Engineer: The target is a flavin reductase from Micromonosporaceae, possibly just one domain of it: MTAHVPVRPSWACAACAEDWPCDVRRAELAAEPRTSVMVFLAGHFGEAVGDLPAVPVGELYRRFLGGSSTAPARDNAKPWRRR

The starting antibody Fv, numbered sequentially along each chain (H: heavy, L: light, target residues unprefixed), is: VH: QVQLVQSGAELKKPGSSVKVSCKASGYLFDSDAINWVKQAPGQGLEWIGRILIFSGKTHYNQDFKDKATLTVDKSTNTAYMELSSLRSEDTAVYYCARLDLFSLEDWGQGTLVTVSS VL: DIQMTQSPSTLSASVGDRVTITCKASENIGEYLSWYQQKPGKAPKLLIYGASTLHTGVPSRFSGSGSGTDFTLTISSLQPDDFATYYCGQFQSKTGTFGQGTKVEVK

Modelled complex:
Amino acid sequence: MTAHVPVRPSWACAACAEDWPCDVRRAELAAEPRTSVMVFLAGHFGEAVGDLPAVPVGELYRRFLGGSSTAPARDNAKPWRRR
Amino acid sequence: QVQLVQSGAELKKPGSSVKVSCKASGYLFDSDAINWVKQAPGQGLEWIGRILIFSGKTHYNQDFKDKATLTVDKSTNTAYMELSSLRSEDTAVYYCARLDLFSLEDWGQGTLVTVSS
Amino acid sequence: DIQMTQSPSTLSASVGDRVTITCKASENIGEYLSWYQQKPGKAPKLLIYGASTLHTGVPSRFSGSGSGTDFTLTISSLQPDDFATYYCGQFQSKTGTFGQGTKVEVK
Repeated sequence: MTAHVPVRPSWACAACAEDWPCDVRRAELAAEPRTSVMVFLAGHFGEAVGDLPAVPVGELYRRFLGGSSTAPARDNAKPWRRR
Repeated sequence: QVQLVQSGAELKKPGSSVKVSCKASGYLFDSDAINWVKQAPGQGLEWIGRILIFSGKTHYNQDFKDKATLTVDKSTNTAYMELSSLRSEDTAVYYCARLDLFSLEDWGQGTLVTVSS
Repeated sequence: DIQMTQSPSTLSASVGDRVTITCKASENIGEYLSWYQQKPGKAPKLLIYGASTLHTGVPSRFSGSGSGTDFTLTISSLQPDDFATYYCGQFQSKTGTFGQGTKVEVK
């Protein structure tokens, strides 16, 4: 079984063909420490900006890091999901 | 290594509906994507759509958007395709297949749906 | 949607022949093309993925090549078991598509 990893330069998920990070990968990452996830996704965001020049950078930011920048994080936790 | 077992043949009247099942045997597949494929008698393969088992998210061939509805029951490891408003043109074998590495790696045995007046 | 065009539609061949089937995509799909074999009354089976990688258990007489829009399936020396219909397909995009198929039949 193929892991839910991105294939470059398209950034499609190798397992399910969704835009990476896919819903499965997001669920896996939700079990990891938040600061580790943010660093991991920020590194991949930087790579995706280089690979996908036709996609606006703000759209890629929301795709990779949007959970960390939106306020709705329900509030037993602080806030890359801030909140 | 993954076995997909489909429900048995169906004989239906025009205007009715049918629900075909696709069960992963001996394997929990909640991280998989299941595709559905039509093959009318003597014809080629036509992609209907796919469902992401984990989320229930779907993508459809535009030609099937008003014909097919894809669902999943994660508690039974079973994907479903419902065909509505059946017509004679819907007579076909229908396959489910598991997506991996952008290809359809494992296939169900097929389900014949016959629509006759 | 990405259209996949196979040629020829039908091919008559003898055991031992070199068989070549082509598939053209309507837009660049990189290397993400797969080939399938289907015999009457049976489900299709995956032969080749990523344009050129043989799936497990596929005989080495099968090979695939190409990238971008133009792809080729080759059977180097046709065997009796190879009389079947062959399909190309792409499933990287949100809408999957198949070619119309190539029937390889006894000459």

Analyst: All structures and outcomes here are computed predictions, with no experimental check.

Engineer: What happens with H:R50T in CDR-H2 and H:D100L in CDR-H3?

Analyst: The design scores far below the start. H:R50 only grazes C16, A17 and E18, while H:D100 hydrogen-bonds to T2, which a leucine side chain cannot do. The variant has no reliable placement on the target, so the damage cannot be assigned to either mutation. The start remains the incumbent.

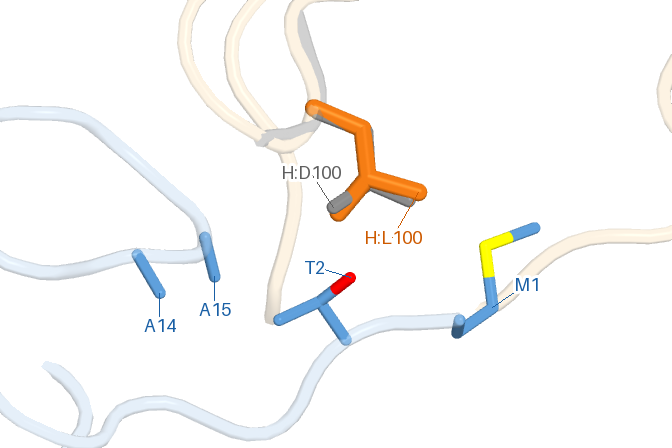
H:D100L near target M1, T2, A14 and A15, with the variant laid onto the earlier pose; old side chains are gray, new ones orange and target residues blue. These views use one predicted model apiece and draw its polar contacts as dashes; the text counts only contacts that most of the models share.

Engineer: How about H:R98P with H:F102L, both in CDR-H3?

Analyst: Predicted affinity is higher, and this becomes the incumbent. H:R98 only brushes M1, and proline makes no lasting contact. H:F102 lies against V7, A12, C13, A14 and A17. Leucine keeps V7, A14 and A17 and adds a backbone-to-backbone hydrogen bond with A14. The pose shifts, bringing H:L99 onto A17 while H:S55 loses its bond to D23. A smaller hydrophobe may let the loop settle against the target backbone, though the proline could also contribute.

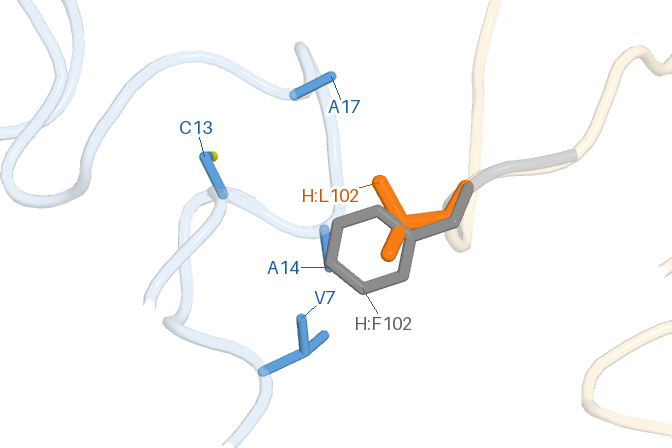
H:F102L with target V7, C13, A14 and A17, the old binder laid onto the new pose.

Engineer: And H:L101N alone, in the same loop?

Analyst: It is expected to hurt, so the incumbent stays. The backbone of H:L101 hydrogen-bonds with that of A14, whereas asparagine only skims T2 and A14. The salt bridge from H:K57 to E18 also goes, and a new one from L:K94 to D19 does not compensate. Since the lost bond uses backbone atoms, the side chain probably acts indirectly, through the loop's position.

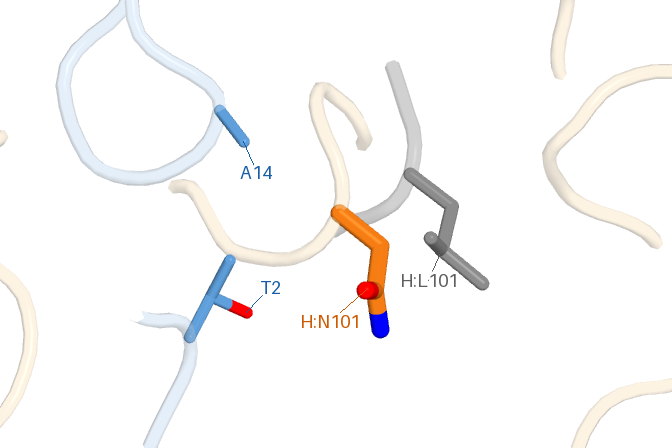
H:L101N beside target T2 and A14.

Engineer: What about H:S31N and H:A33I in CDR-H1, plus H:F54V in CDR-H2?

Analyst: That design badly underperforms in silico and is dropped. In the incumbent, H:S31 rests on V24, H:A33 on C16, and H:F54 on D23, V24, A27 and R74. The variant finds no dependable pose. Enlarging two small contact residues might crowd the interface, and valine has less reach than phenylalanine, but these effects are not separated.

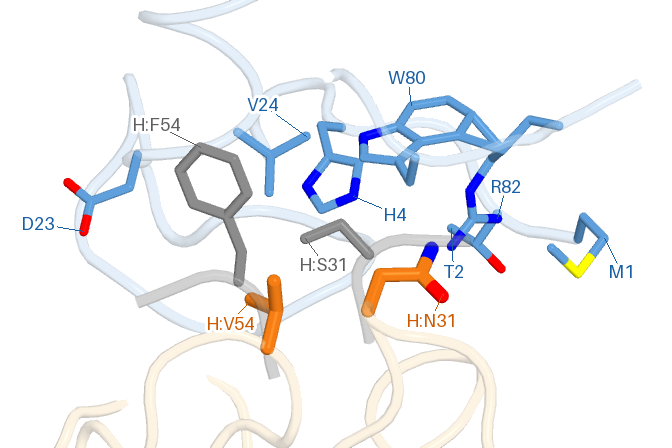
H:S31N and H:F54V, with target residues including H4, D23 and V24.

Engineer: In the light chain, what do L:G30Y, L:Y32N and L:F91M do?

Analyst: Together they are superior by the score, and all three carry forward. In CDR-L1, L:G30 has no stable contact, while tyrosine lies against P9 and S10. L:Y32 touches V7 and bonds to the R8 backbone; asparagine bonds to S10 instead. Position 91 in CDR-L3 just grazes A17 either way. As the pose moves, H:L52 gains C16 and H:L102 gains A12. Aromatic rings often pack well against proline, a plausible benefit here, although no mutation is isolated.

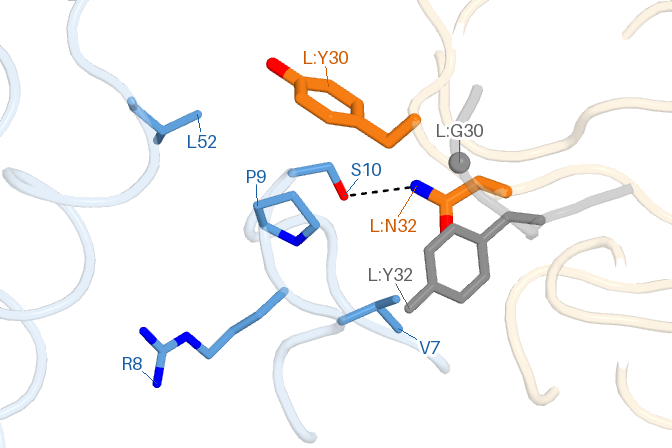
L:Y32N and L:G30Y with target V7, R8, P9 and S10.

Engineer: Suppose we make H:P98N and L:Y30V.

Analyst: Predicted affinity is much lower, and neither is kept. H:N98 brushes R82, where proline has no regular partner. L:V30 still meets P9 but not S10, and L:N32 loses its bond to S10. The shifted pose adds heavy-chain contacts with R74, P79 and W80 without rescuing the design. Losing S10 may matter, as may freeing the base of CDR-H3 from proline's constraint.

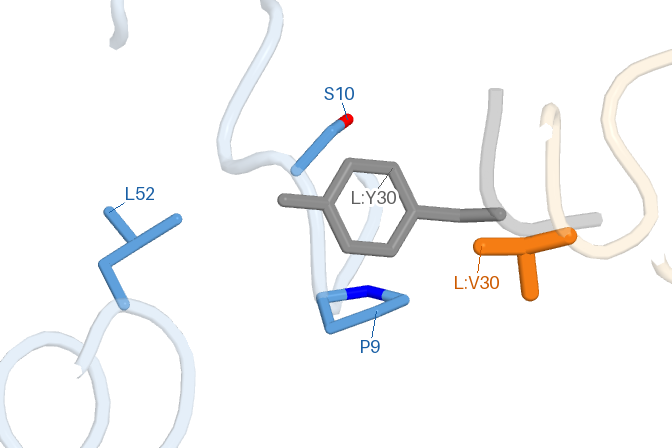
L:Y30V near target P9, S10 and L52.

Engineer: How do H:Y27G, H:L102H and L:Y30D fare?

Analyst: They score far below the incumbent, which stands. Position 27 in CDR-H1 has no persistent target contact before or after. H:H102 keeps V7, A14 and A17, but gives up A12 and swaps the backbone bond with A14 for a bond to the C13 backbone. L:D30 retains only P9, and L:N32 again lets go of S10. Polar side chains may be poor matches for these largely nonpolar patches, though the blame cannot be divided.

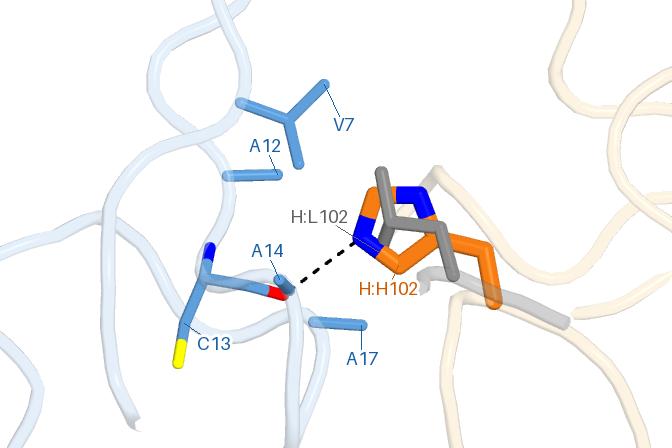
H:L102H among target V7, A12, C13, A14 and A17.

Engineer: What if H:D100E accompanies H:L101N?

Analyst: The design scores about level with the incumbent and is not adopted. Either acid at position 100 just brushes A14, and this time H:N101 preserves the backbone bond with A14. Asparagine is therefore tolerable in some settings. Keeping that bond may matter more than having leucine, but both the background and the neighbor differ from the earlier case.

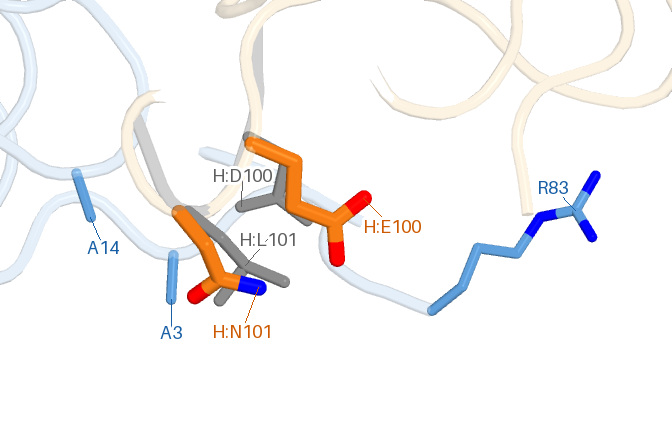
H:D100E and H:L101N with target A3, A14 and R83.

Engineer: And restoring two starting residues, with H:L102F and L:N32Y?

Analyst: The pair is inferior by the score, so leucine and asparagine stay. H:F102 adds contact with C13 but loses the backbone bond with A14. L:Y32 returns to V7 and the R8 backbone in place of S10, and H:L99 comes off A15. The larger rings seem to cost useful hydrogen bonds, though either could be responsible.

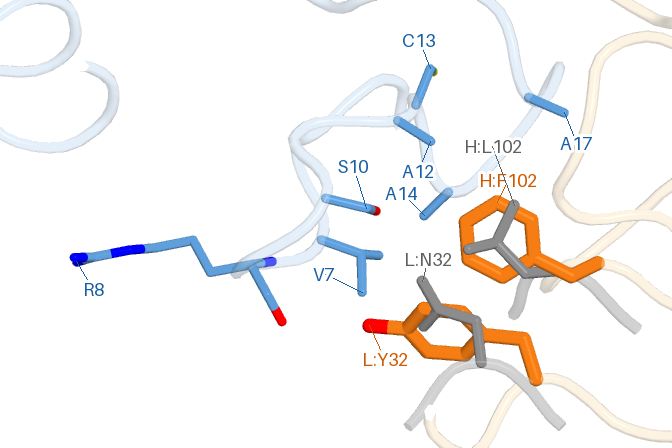
H:L102F and L:N32Y with target V7, R8, S10, C13 and A14.

Engineer: What does H:L52R do in CDR-H2?

Analyst: It is expected to hurt severely and is discarded. Leucine sits against C16 and E18. Arginine keeps C16 and forms salt bridges with E18 and D23, which looks attractive. But the pose shifts: H:S31 loses V24 and its backbone bond to target H4, and H:A33 leaves C16. Accommodating the long, charged side chain apparently costs more in CDR-H1 fit than the salt bridges return.

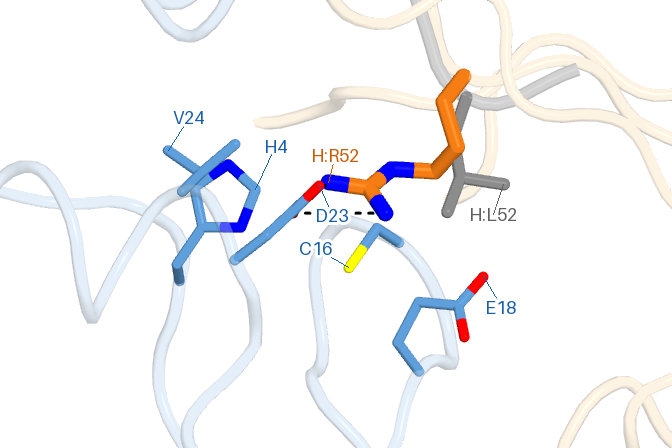
H:L52R with target H4, C16, E18, D23 and V24.

Engineer: How about H:S31D, L:Y30D and L:M91Y?

Analyst: This design falls far below the incumbent by the score and goes no further. The mutations put charges where H:S31 meets target H4 and V24 and where L:Y30 covers P9 and S10, and put a ring where L:M91 grazes A17. No trustworthy pose emerges. Burying the aspartates could be costly, but there are no new contacts to test that idea against.

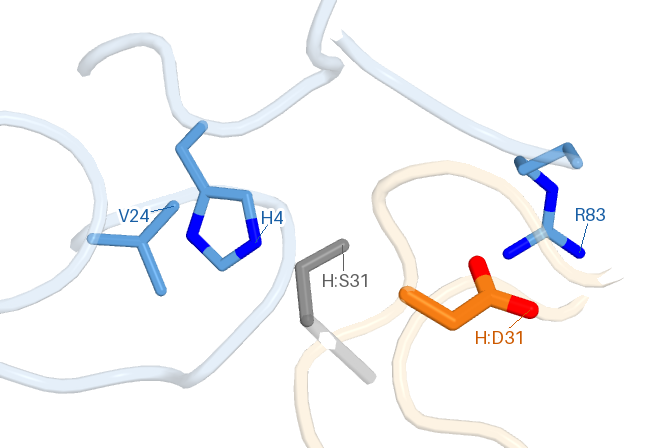
H:S31D near target H4, V24 and R83, with the variant laid onto the earlier pose.

Engineer: What comes of H:F54W with H:L99F?

Analyst: Predicted affinity drops sharply, leaving the incumbent in place. Tryptophan keeps phenylalanine's contacts with D23, V24 and A27 and extends to A77 and P79. In CDR-H3, H:F99 covers A15, C16 and A17 just as leucine does. However, H:S31 loses V24 and H:A33 loses C16. Extra bulk at one or both sites may push CDR-H1 away.

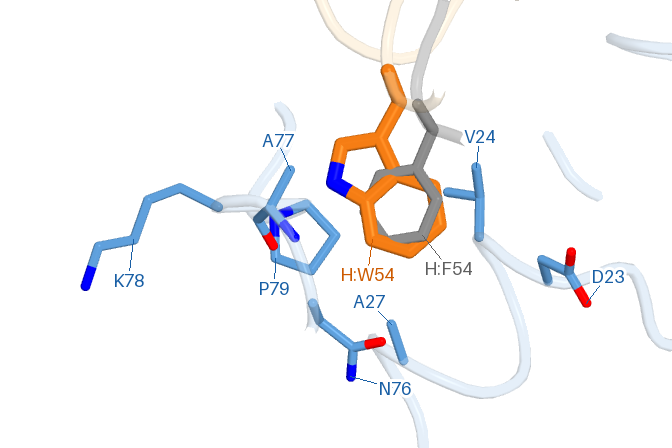
H:F54W with target D23, V24, A27, A77 and P79.

Engineer: And H:F54K by itself?

Analyst: It underperforms in silico, so phenylalanine stays. Of the ring's partners on the target helix, D23, V24 and A27, lysine keeps only V24, and it forms no salt bridge with D23. H:S31 also slips off V24. This patch seems to prefer a broad nonpolar face to a flexible positive charge.

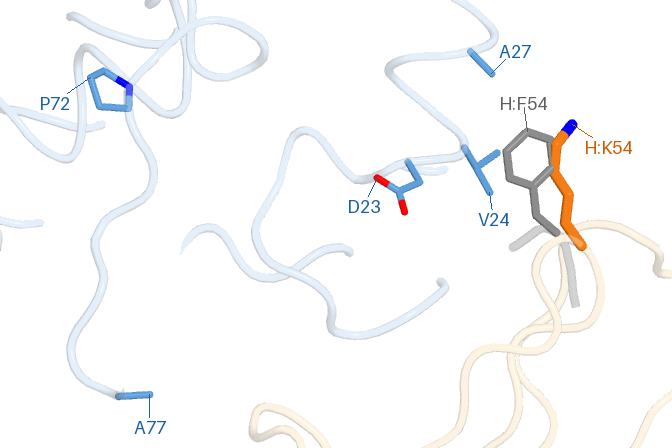
H:F54K beside target D23, V24 and A27.

Engineer: What about H:D100E with L:S93F in CDR-L3?

Analyst: Predicted affinity is essentially unchanged, and the incumbent holds. H:D100 only skims A14, whereas the longer glutamate reaches T2, touching it and hydrogen-bonding to it. Position 93 grazes A17 as either serine or phenylalanine. The added contact at the target's N-terminus brings no evident net benefit.

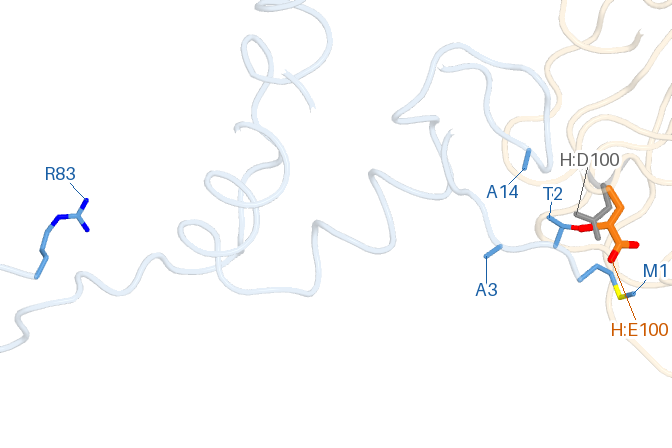
H:D100E with target residues including T2 and A14.

Engineer: What does L:Q92G do in CDR-L3?

Analyst: It outperforms the incumbent in silico and replaces it. Glutamine has only glancing contact with S10, A12 and A17, and glycine with A12 and A17. The contacts do not explain the gain. Removing an underused polar side chain, or allowing the backbone more freedom, might help.

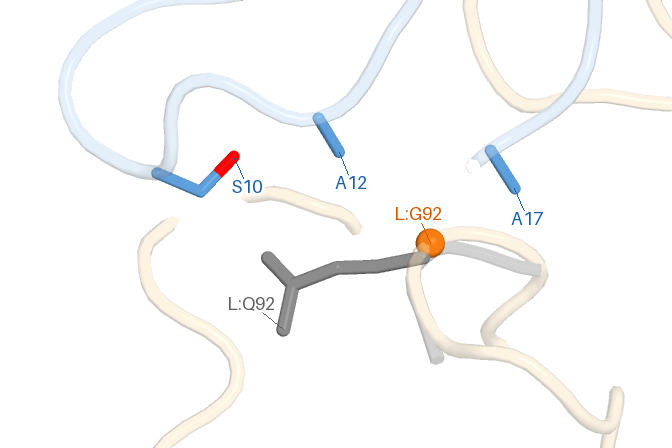
L:Q92G near target S10, A12 and A17.

Engineer: How do H:A33P and H:S55D compare?

Analyst: They score below the incumbent and are not kept. Proline touches C16 as alanine does. In CDR-H2, H:S55 lightly contacts D23, so aspartate there puts two negative charges close together. H:L52 loses C16, H:L99 loses A15, and the bond from H:S31 to target H4 changes from its backbone form. Repulsion is a likely cost, though proline may also distort CDR-H1.

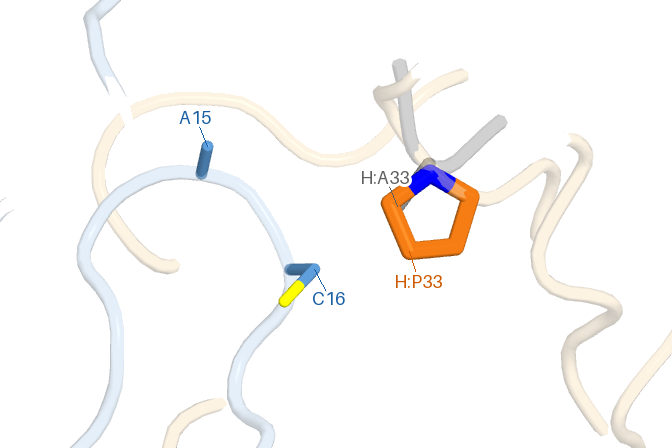
H:A33P beside target A15 and C16.

Engineer: Which design is best overall?

Analyst: The one carrying H:R98P, H:F102L, L:G30Y, L:Y32N, L:F91M and L:Q92G. It scores far above the start and has a confidently predicted interface: VH: QVQLVQSGAELKKPGSSVKVSCKASGYLFDSDAINWVKQAPGQGLEWIGRILIFSGKTHYNQDFKDKATLTVDKSTNTAYMELSSLRSEDTAVYYCAPLDLLSLEDWGQGTLVTVSS VL: DIQMTQSPSTLSASVGDRVTITCKASENIYENLSWYQQKPGKAPKLLIYGASTLHTGVPSRFSGSGSGTDFTLTISSLQPDDFATYYCGQMGSKTGTFGQGTKVEVK

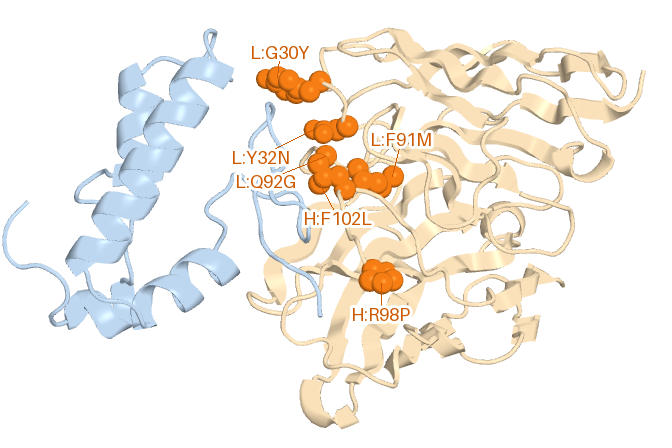
The whole final complex, with the target pale blue, the binder pale orange and side chains that differ from the start as orange spheres.

Engineer: What does this target want from a binder?

Analyst: The predictions favor a close, mostly nonpolar fit along the target loop from V7 to E18. In CDR-H3, leucine suits H:L99 against A15 through A17 and H:L102 against V7, A12, A14 and A17, with the backbones of H:L101 and H:L102 bonding to A14. Small H:S31 and H:A33 fit against target H4, V24 and C16. H:L52 covers C16 and E18, while H:F54 gives the helix at D23, V24 and A27 an aromatic face.

On the light chain, they favor the L:Y30 ring over P9 and S10, polar L:N32 bonding to S10, and glycine at L:G92. The target's E18 takes salt bridges from H:K57 and L:K94 and a hydrogen bond from H:H59.

They disfavor positive charge replacing H:L52 or H:F54 and, less certainly because those mutations come in groups, an acid beside D23, extra bulk at the heavy-chain contacts, or loss of the L:Y30 ring. New salt bridges or contacts with the target's tail are not expected to pay if they disturb the existing fit.